# Nanobody substitutions against a Hymenobacter NIPSNAP protein

The target was a NIPSNAP domain-containing protein from Hymenobacter.

Target sequence: MLAYSTFQTLSAAEQQAYVKTWGIFMVTRPVGSFIVDLYFLEAGYYCEVWRQLPSTSVAFLRPFTEQAGLYPYLALINLPQDMLA

Starting nanobody, numbered sequentially along the chain: QVQLVESGGGLVQAGGSLRLSCAASGRTLSESLTGWFRQAPGKEREFVAAIDRNGGPTYYADSVKGRFTISRDNAKNTVYLQMNSLKPEDTAVYYCAAEKYDYDTYYYYPDGFYWGQGTQVTVSS

Folding the sequences together gives this model.
């Protein structure tokens, strides 16, 4: 599993391929004309995949490790109560 | 009230350069994912470039990588798009956008972004 720092050095095409193979899909959120898919990577980081509607083409990937990156998803996913405490 | 105001558009020959500016009020751009989108007549609005909060990573559409550079001046609460090596295919209305969420509650709105009014960029061959 690629560490977060190594993942960040990949090209967008390489990141997309890696997330497709190894990413654990969590949830989708709408953002205007985008759909945004959140993936978890088992090395301990997340990655959003931003797709433009209606084509669904990938616009960019947005990896993060900070808990703040999950805030848009709190109403959309079940988090263990102890993770919120 | 959040406002985004674009400037710097115009007519330029292919191979030329323009610098777009997006000045914000009512929200600090360093706290938001902020970027540029464009729309040509009859096409969907497409992503061009974005800069993440706190001067974080930048993101680019493949069609503009190496030619366009996004940056932010926090003192002026302004985001820039430096456009070099312009092509006729870059002709569009360019929109500044900032991720729309309530700063106090972290509620993220489904309509997604605050938008500016747009600035026309026309690249002639």
């Amino acid at each position: 599993m690629l560490a977060y720092s190594t993942f960040q050095t990949l090209s967008a095409a390489e990141q997309q391929a890696y997330v497709k193979t190894w990413g654990i899909f969590m949830v989708t959120r709408p953002v205007g004309s985008f759909i945004v898919d959140l993936y978890f990577l088992e090395a301990g980081y997340y990655c959003e995949v931003w797709r433009q509607l209606p084509s669904t083409s990938v616009a960019f990937l947005r990896p993060f490790t900070e808990q703040a990156g999950l805030y848009p998803y709190l109403a959309l996913i079940n988090l263990p109560q102890d993770m919120l405490a | 009230q959040v406002q985004l105001v674009e400037s710097g558009g115009g007519l330029v020959q292919a191979g030329g350069s323009l610098r777009l500016s997006c000045a914000a009020s009512g929200r600090t751009l360093s706290e938001s994912l902020t970027g540029w989108f464009r729309q040509a007549p009859g096409k969907e609005r497409e992503f061009v470039a974005a800069i993440d909060r706190n001067g974080g990573p930048t993101y680019y559409a493949d069609s503009v990588k190496g030619r366009f550079t996004i940056s932010r001046d926090n003192a002026k609460n302004t985001v820039y798009l430096q456009m070099n090596s312009l092509k006729p295919e870059d002709t569009a209305v360019y929109y500044c956008a900032a991720e729309k969420y309530d700063y106090d509650t972290y509620y993220y709105y489904p309509d997604g972004f605050y938008w500016g009014q747009g600035t026309q960029v026309t690249v002639s061959s």

All structures and binding outcomes here were predicted by a model, not measured.

## L33E

L33E, in CDR1, left computed binding about unchanged, so the starting design remained the parent. Leu33 had rested against the target's Trp50 and Arg62, whereas glutamate only grazed Arg62, despite their opposite charges. New contacts elsewhere, including those from binder Tyr59 to target Pro63, may have offset the loss.

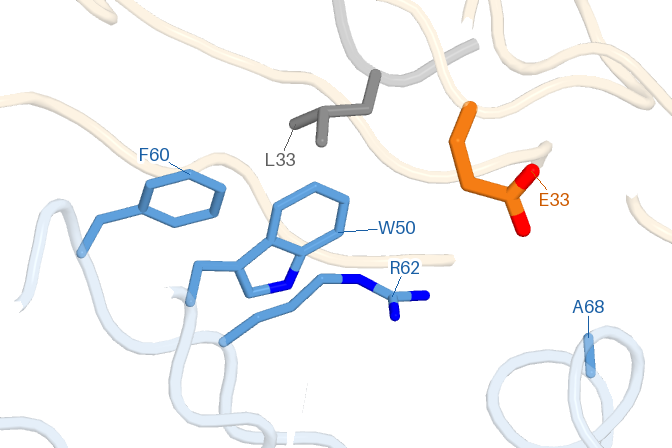
L33E near target Trp50, Phe60 and Arg62, with the old side chain gray, the new one orange and target residues blue. The close-ups each come from a single predicted structure, whose polar contacts are dashed; the discussion ignores those that don't recur across predictions.

## D111N and G112R

This CDR3 mutant ranked lower and was dropped. Asn111 met target Val31 and made a backbone hydrogen bond with Gly32, but the pose shifted and binder Pro110 lost its own bond to Gly32. Arg112, like glycine, hardly reached the target. The added positive charge may have been unwelcome near target Arg29.

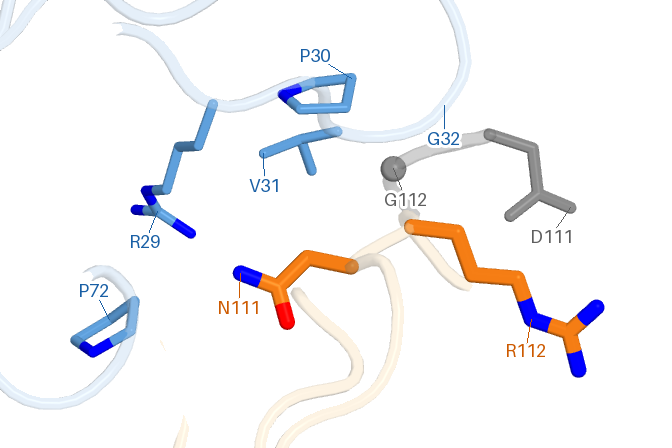
D111N and G112R by target Arg29, Val31 and Gly32, with the old binder superimposed on the new pose.

## F113W

Computed binding went up with F113W, which became the parent. In CDR3, Phe113 had lain against target Val31 and Phe34. Tryptophan kept both and reached Trp50, probably covering more of this hydrophobic patch of strand residues. Binder Phe47 also gained a backbone hydrogen bond to target Gln52.

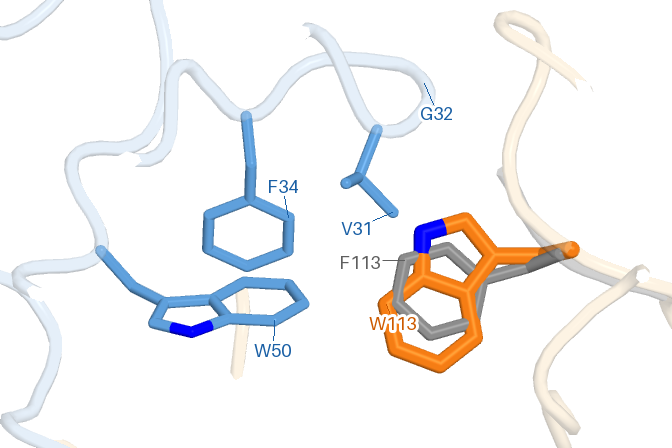
F113W beside target Val31, Phe34 and Trp50.

## L33F and G112N

The calculation strongly disfavored this pair, and the parent stayed. Phe33 exchanged leucine's contact with target Trp50 for one with Phe60, while Asn112 only skimmed the surface. The Phe47 bond to target Gln52 disappeared. Either substitution could have been responsible.

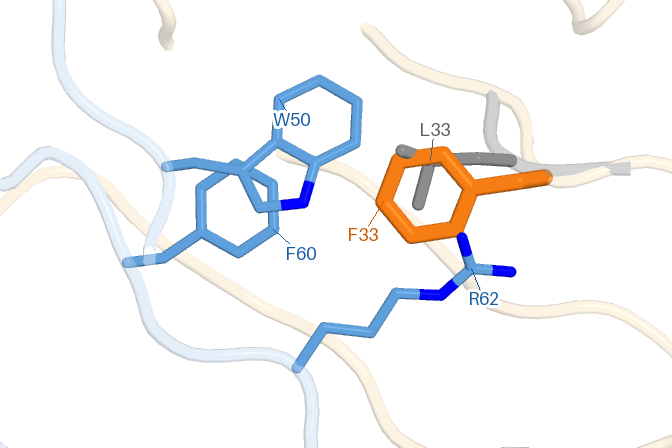
L33F among target Trp50, Phe60 and Arg62.

## Y106F

Y106F made no real difference to the ranking and was not kept. Both rings at this CDR3 position leaned on target Tyr71, suggesting that the hydroxyl contributed little.

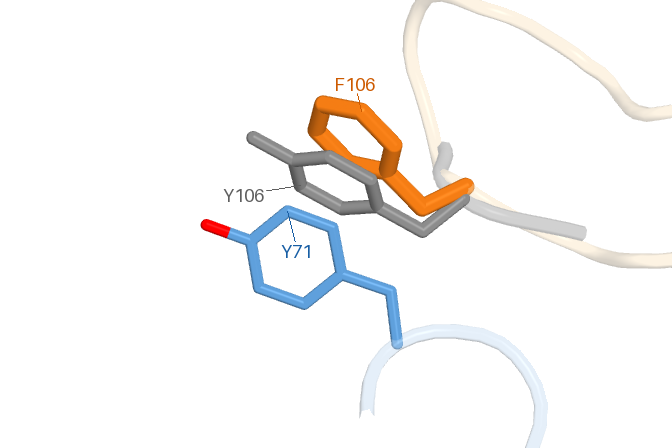
Y106F next to target Tyr71.

## Y108F and G112S

Computed binding fell sharply for this mutant, which was discarded. Tyr108 had sat against target Tyr71 and Pro72, but phenylalanine moved to Pro30 and Val31. Ser112 touched target Val31 and hydrogen-bonded to the Gly32 backbone, while binder Pro110 lost its bond there. The rearranged CDR3 contacts apparently gave up more than they gained.

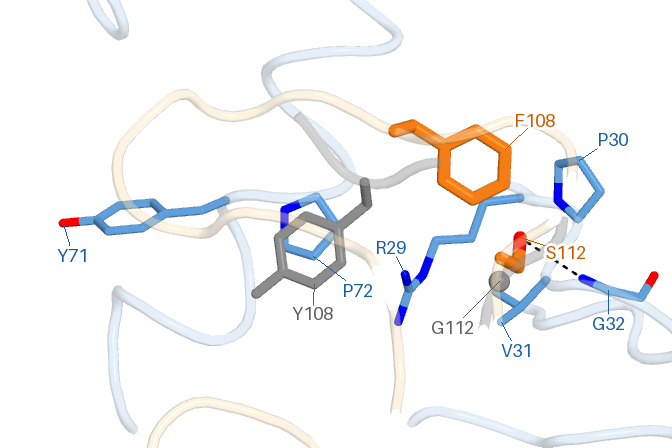
Y108F and G112S with target Pro30, Val31, Gly32, Tyr71 and Pro72.

## W113Y

W113Y ranked far lower, so tryptophan stayed. Tyrosine held on to target Val31 but lost Phe34 and Trp50. An aromatic ring alone was not enough, perhaps because the polar hydroxyl suited this greasy patch poorly.

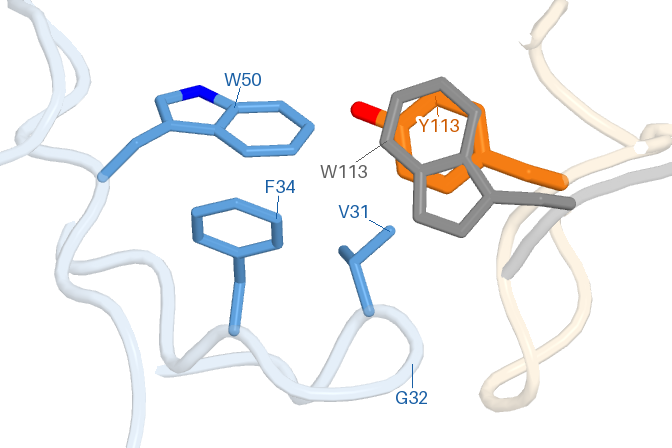
W113Y by target Val31, Phe34 and Trp50.

## L33M and D111N

Together these sent computed binding far down, and neither was retained. Met33 kept leucine's partners and added target Phe60, whereas Asn111 lost aspartate's faint contact with Gly32. Binder Phe47 traded target Phe34 for Ala59. These modest changes do not readily explain so large a drop.

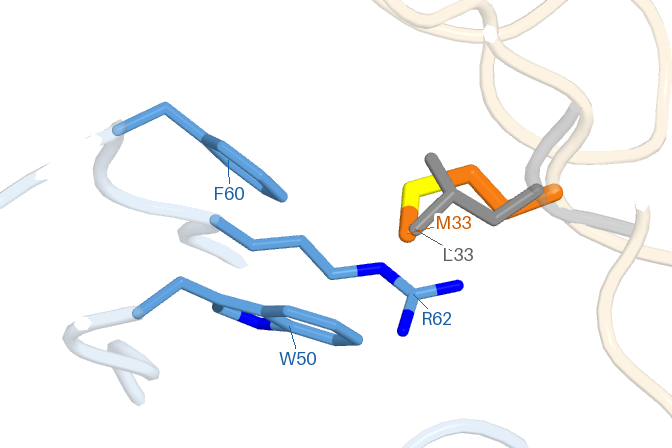
L33M against target Trp50, Phe60 and Arg62.

## Y59N and Y108H

The calculation disfavored this mutant, leaving the parent in place. In CDR2, Tyr59 had covered target Phe60 and Arg62, but the small, polar asparagine only brushed Leu61, Arg62 and Pro63. His108 lost tyrosine's hold on target Tyr71 and Pro72. Lost packing at either site could account for the result.

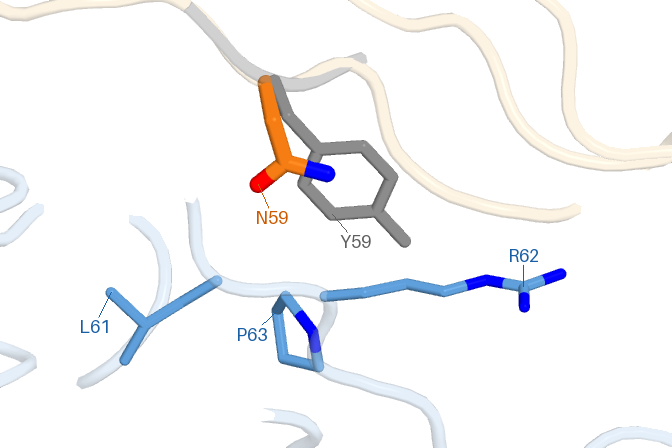
Y59N near target Leu61, Arg62 and Pro63, with the old binder overlaid on the new pose.

## W113I

W113I ranked higher and became the parent. Isoleucine kept target Val31 and Phe34 but no longer reached Trp50. The pose shifted: binder Leu33 gained target Phe60, and framework Glu44 met Gln52 and hydrogen-bonded to Ser55, although Phe47 and Tyr59 lost some contacts. A compact hydrophobic side chain may have let the whole nanobody settle more favorably.

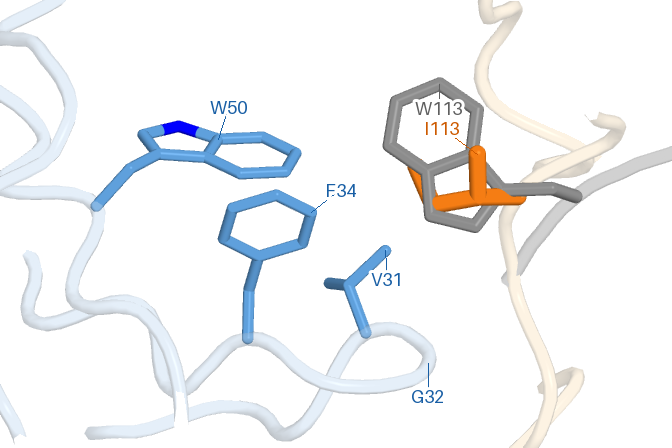
W113I beside target Val31, Phe34 and Trp50.

## L33F and Y103R

Computed binding went down with this pair, which was set aside. Phe33 had the same partners as leucine. In CDR3, however, Arg103 lost tyrosine's contacts with target Ala68 and Pro72, and binder Tyr101 came away from Tyr71 and Pro72. Losing this helical patch was the likelier cause, though it was not isolated.

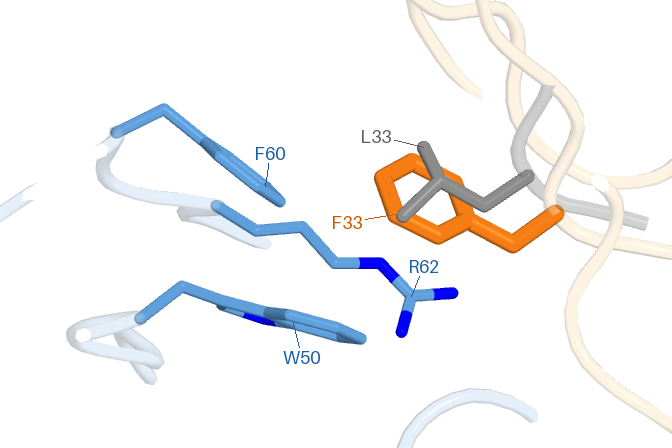
L33F facing target Trp50, Phe60 and Arg62.

## L33V and Y103E

This mutant ranked below the parent and was dropped. The shorter Val33 kept only target Arg62, and binder Glu99 lost its salt bridge to that arginine. Glu103 made no lasting contact, and Tyr101 again left the target's helical patch. Neither charge at position 103 had reproduced the ring's packing.

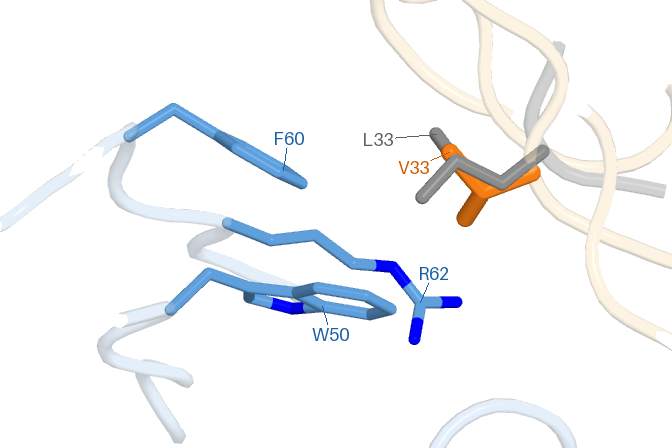
L33V near target Trp50, Phe60 and Arg62.

## E31D and Y59M

The calculation favored this pair, and both were carried forward. Position 31, in CDR1, had no stable target contact before or after. Met59 lay against target Arg62 and Pro63, as tyrosine had, while binder Phe37 gained Phe60 and Asp52 added packing against Arg62. Flexible methionine may have allowed a closer fit, but neither substitution was tested alone.

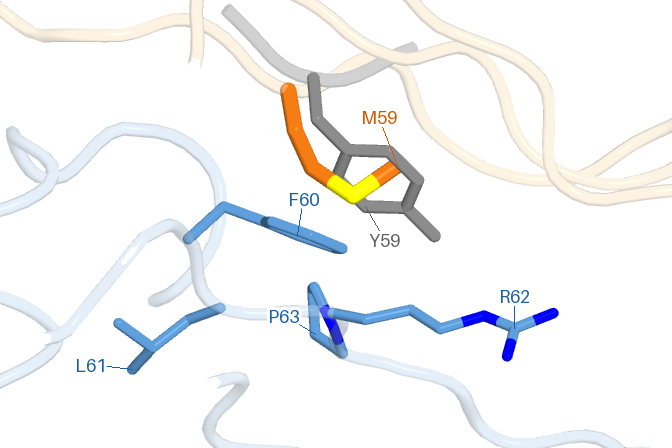
Y59M alongside target Phe60, Arg62 and Pro63.

## D52L and G112H

Computed binding dropped steeply, and the parent was retained. Asp52, in CDR2, had formed a salt bridge with target Arg62, which leucine cannot do, and histidine added bulk where Gly112 had skirted target Val31 and Gly32. The model could not place this mutant reliably, so blaming the missing charge remains an inference.

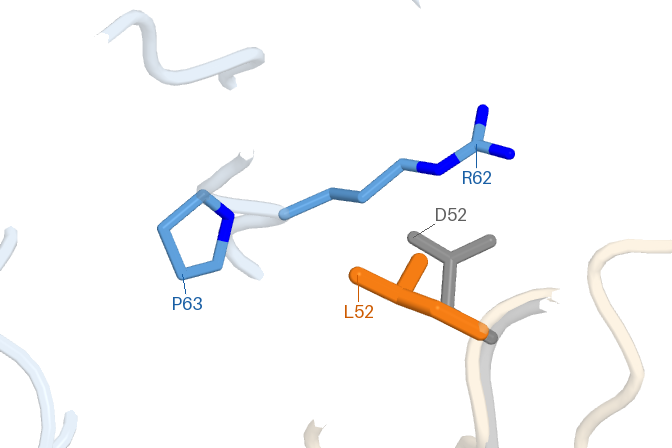
D52L by target Arg62 and Pro63, with the mutant superimposed on the parent's pose.

## I113F

Restoring phenylalanine with I113F ranked lower, so isoleucine stayed. In this parent, Ile113 touched target Val31, Phe34 and Trp50, but the ring missed Val31. Hydrogen bonds from binder Arg45 to target Ser33 and from Tyr103 to Arg62 also vanished. Shape seemed to matter more than size here.

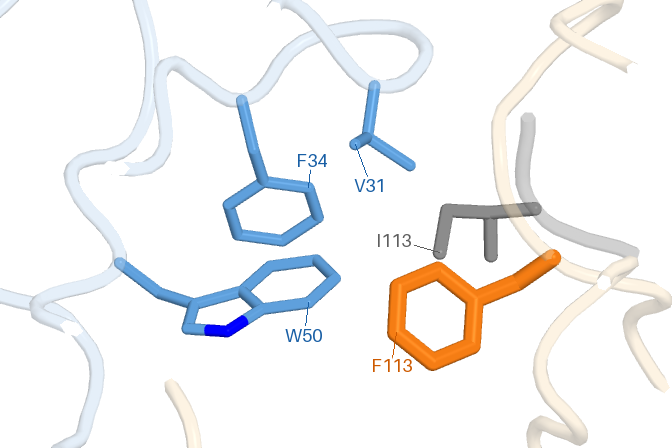
I113F among target Val31, Phe34 and Trp50.

## Y106R and Y107Q

This CDR3 mutant ranked level with the parent and was not adopted. Arg106 still lay against target Tyr71, as its long side chain and flat charged end allow. Gln107 lost only a marginal contact with target Ala75. Neither tyrosine appeared essential.

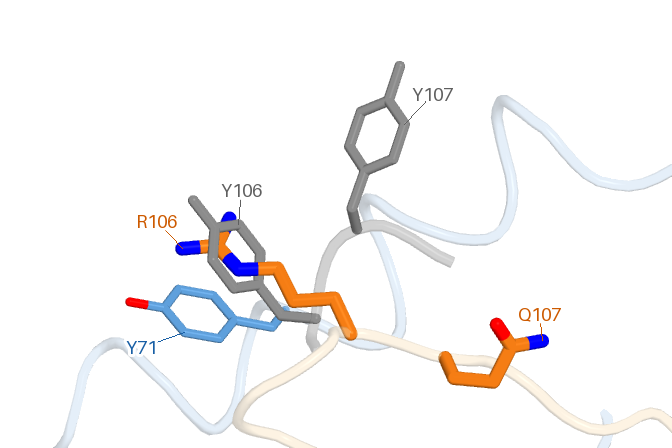
Y106R next to target Tyr71.

## D52E and G112D

Computed binding held roughly steady, and the parent was kept. Glu52 preserved both the packing and the salt bridge with target Arg62, suggesting that charge mattered more than length. Asp112, like glycine, stayed at the fringe of target Val31 and Gly32, so glycine was not strictly required.

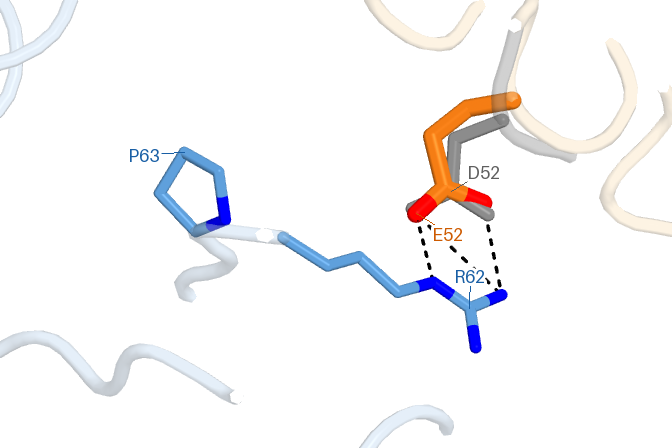
D52E beside target Arg62 and Pro63.

## What the target wants from a binder

The best design carried E31D, Y59M and F113I. It ranked far above the start, with a confidently predicted interface.

Final sequence: QVQLVESGGGLVQAGGSLRLSCAASGRTLSDSLTGWFRQAPGKEREFVAAIDRNGGPTMYADSVKGRFTISRDNAKNTVYLQMNSLKPEDTAVYYCAAEKYDYDTYYYYPDGIYWGQGTQVTVSS

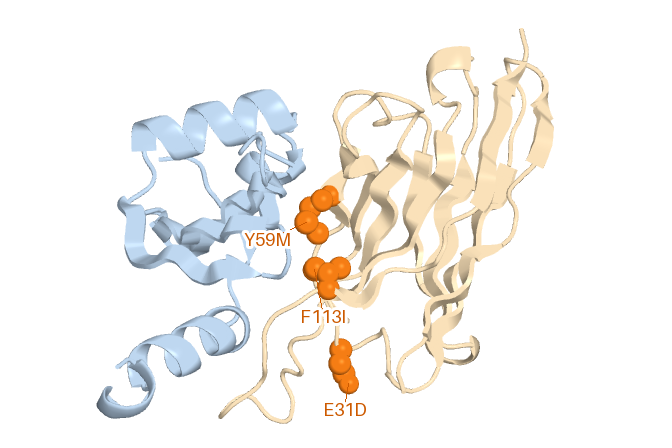
The final complex, with the target pale blue, the binder pale orange and side chains that differ from the start as orange spheres.

The predictions favor nonpolar side chains over the target's strands. Binder position 113, facing Val31, Phe34 and Trp50, gave the clearest evidence: isoleucine ranked above tryptophan, tryptophan above phenylalanine, and tyrosine far below tryptophan. Leu33 and framework Phe37, Phe47 and Trp115 extended the cover over this face, including target Phe60. No mutant replacing Leu33 ranked higher, though glutamate was tolerated.

They also favor acidic partners for the target's arginines. In the final model, binder Asp52 and Glu99 paired with Arg62, while Glu99 and Asp111 paired with Arg29. Glutamate appeared acceptable at position 52. Nearby, position 59 seemed to need enough length to lie across target Arg62 and Pro63, as methionine and tyrosine did.

At the target's helical Ala68, Tyr71 and Pro72, the models support keeping binder Tyr101 and Tyr103, although Tyr101 was never varied. Positions 106 and 107 were more permissive.

The calculations argue against tyrosine at binder position 113. Removing the acid at 52 or 111, putting a charge at 103, using asparagine at 59, replacing Tyr108 and most replacements of Gly112 also look risky, but those substitutions were only tried in pairs, so their individual costs remain uncertain.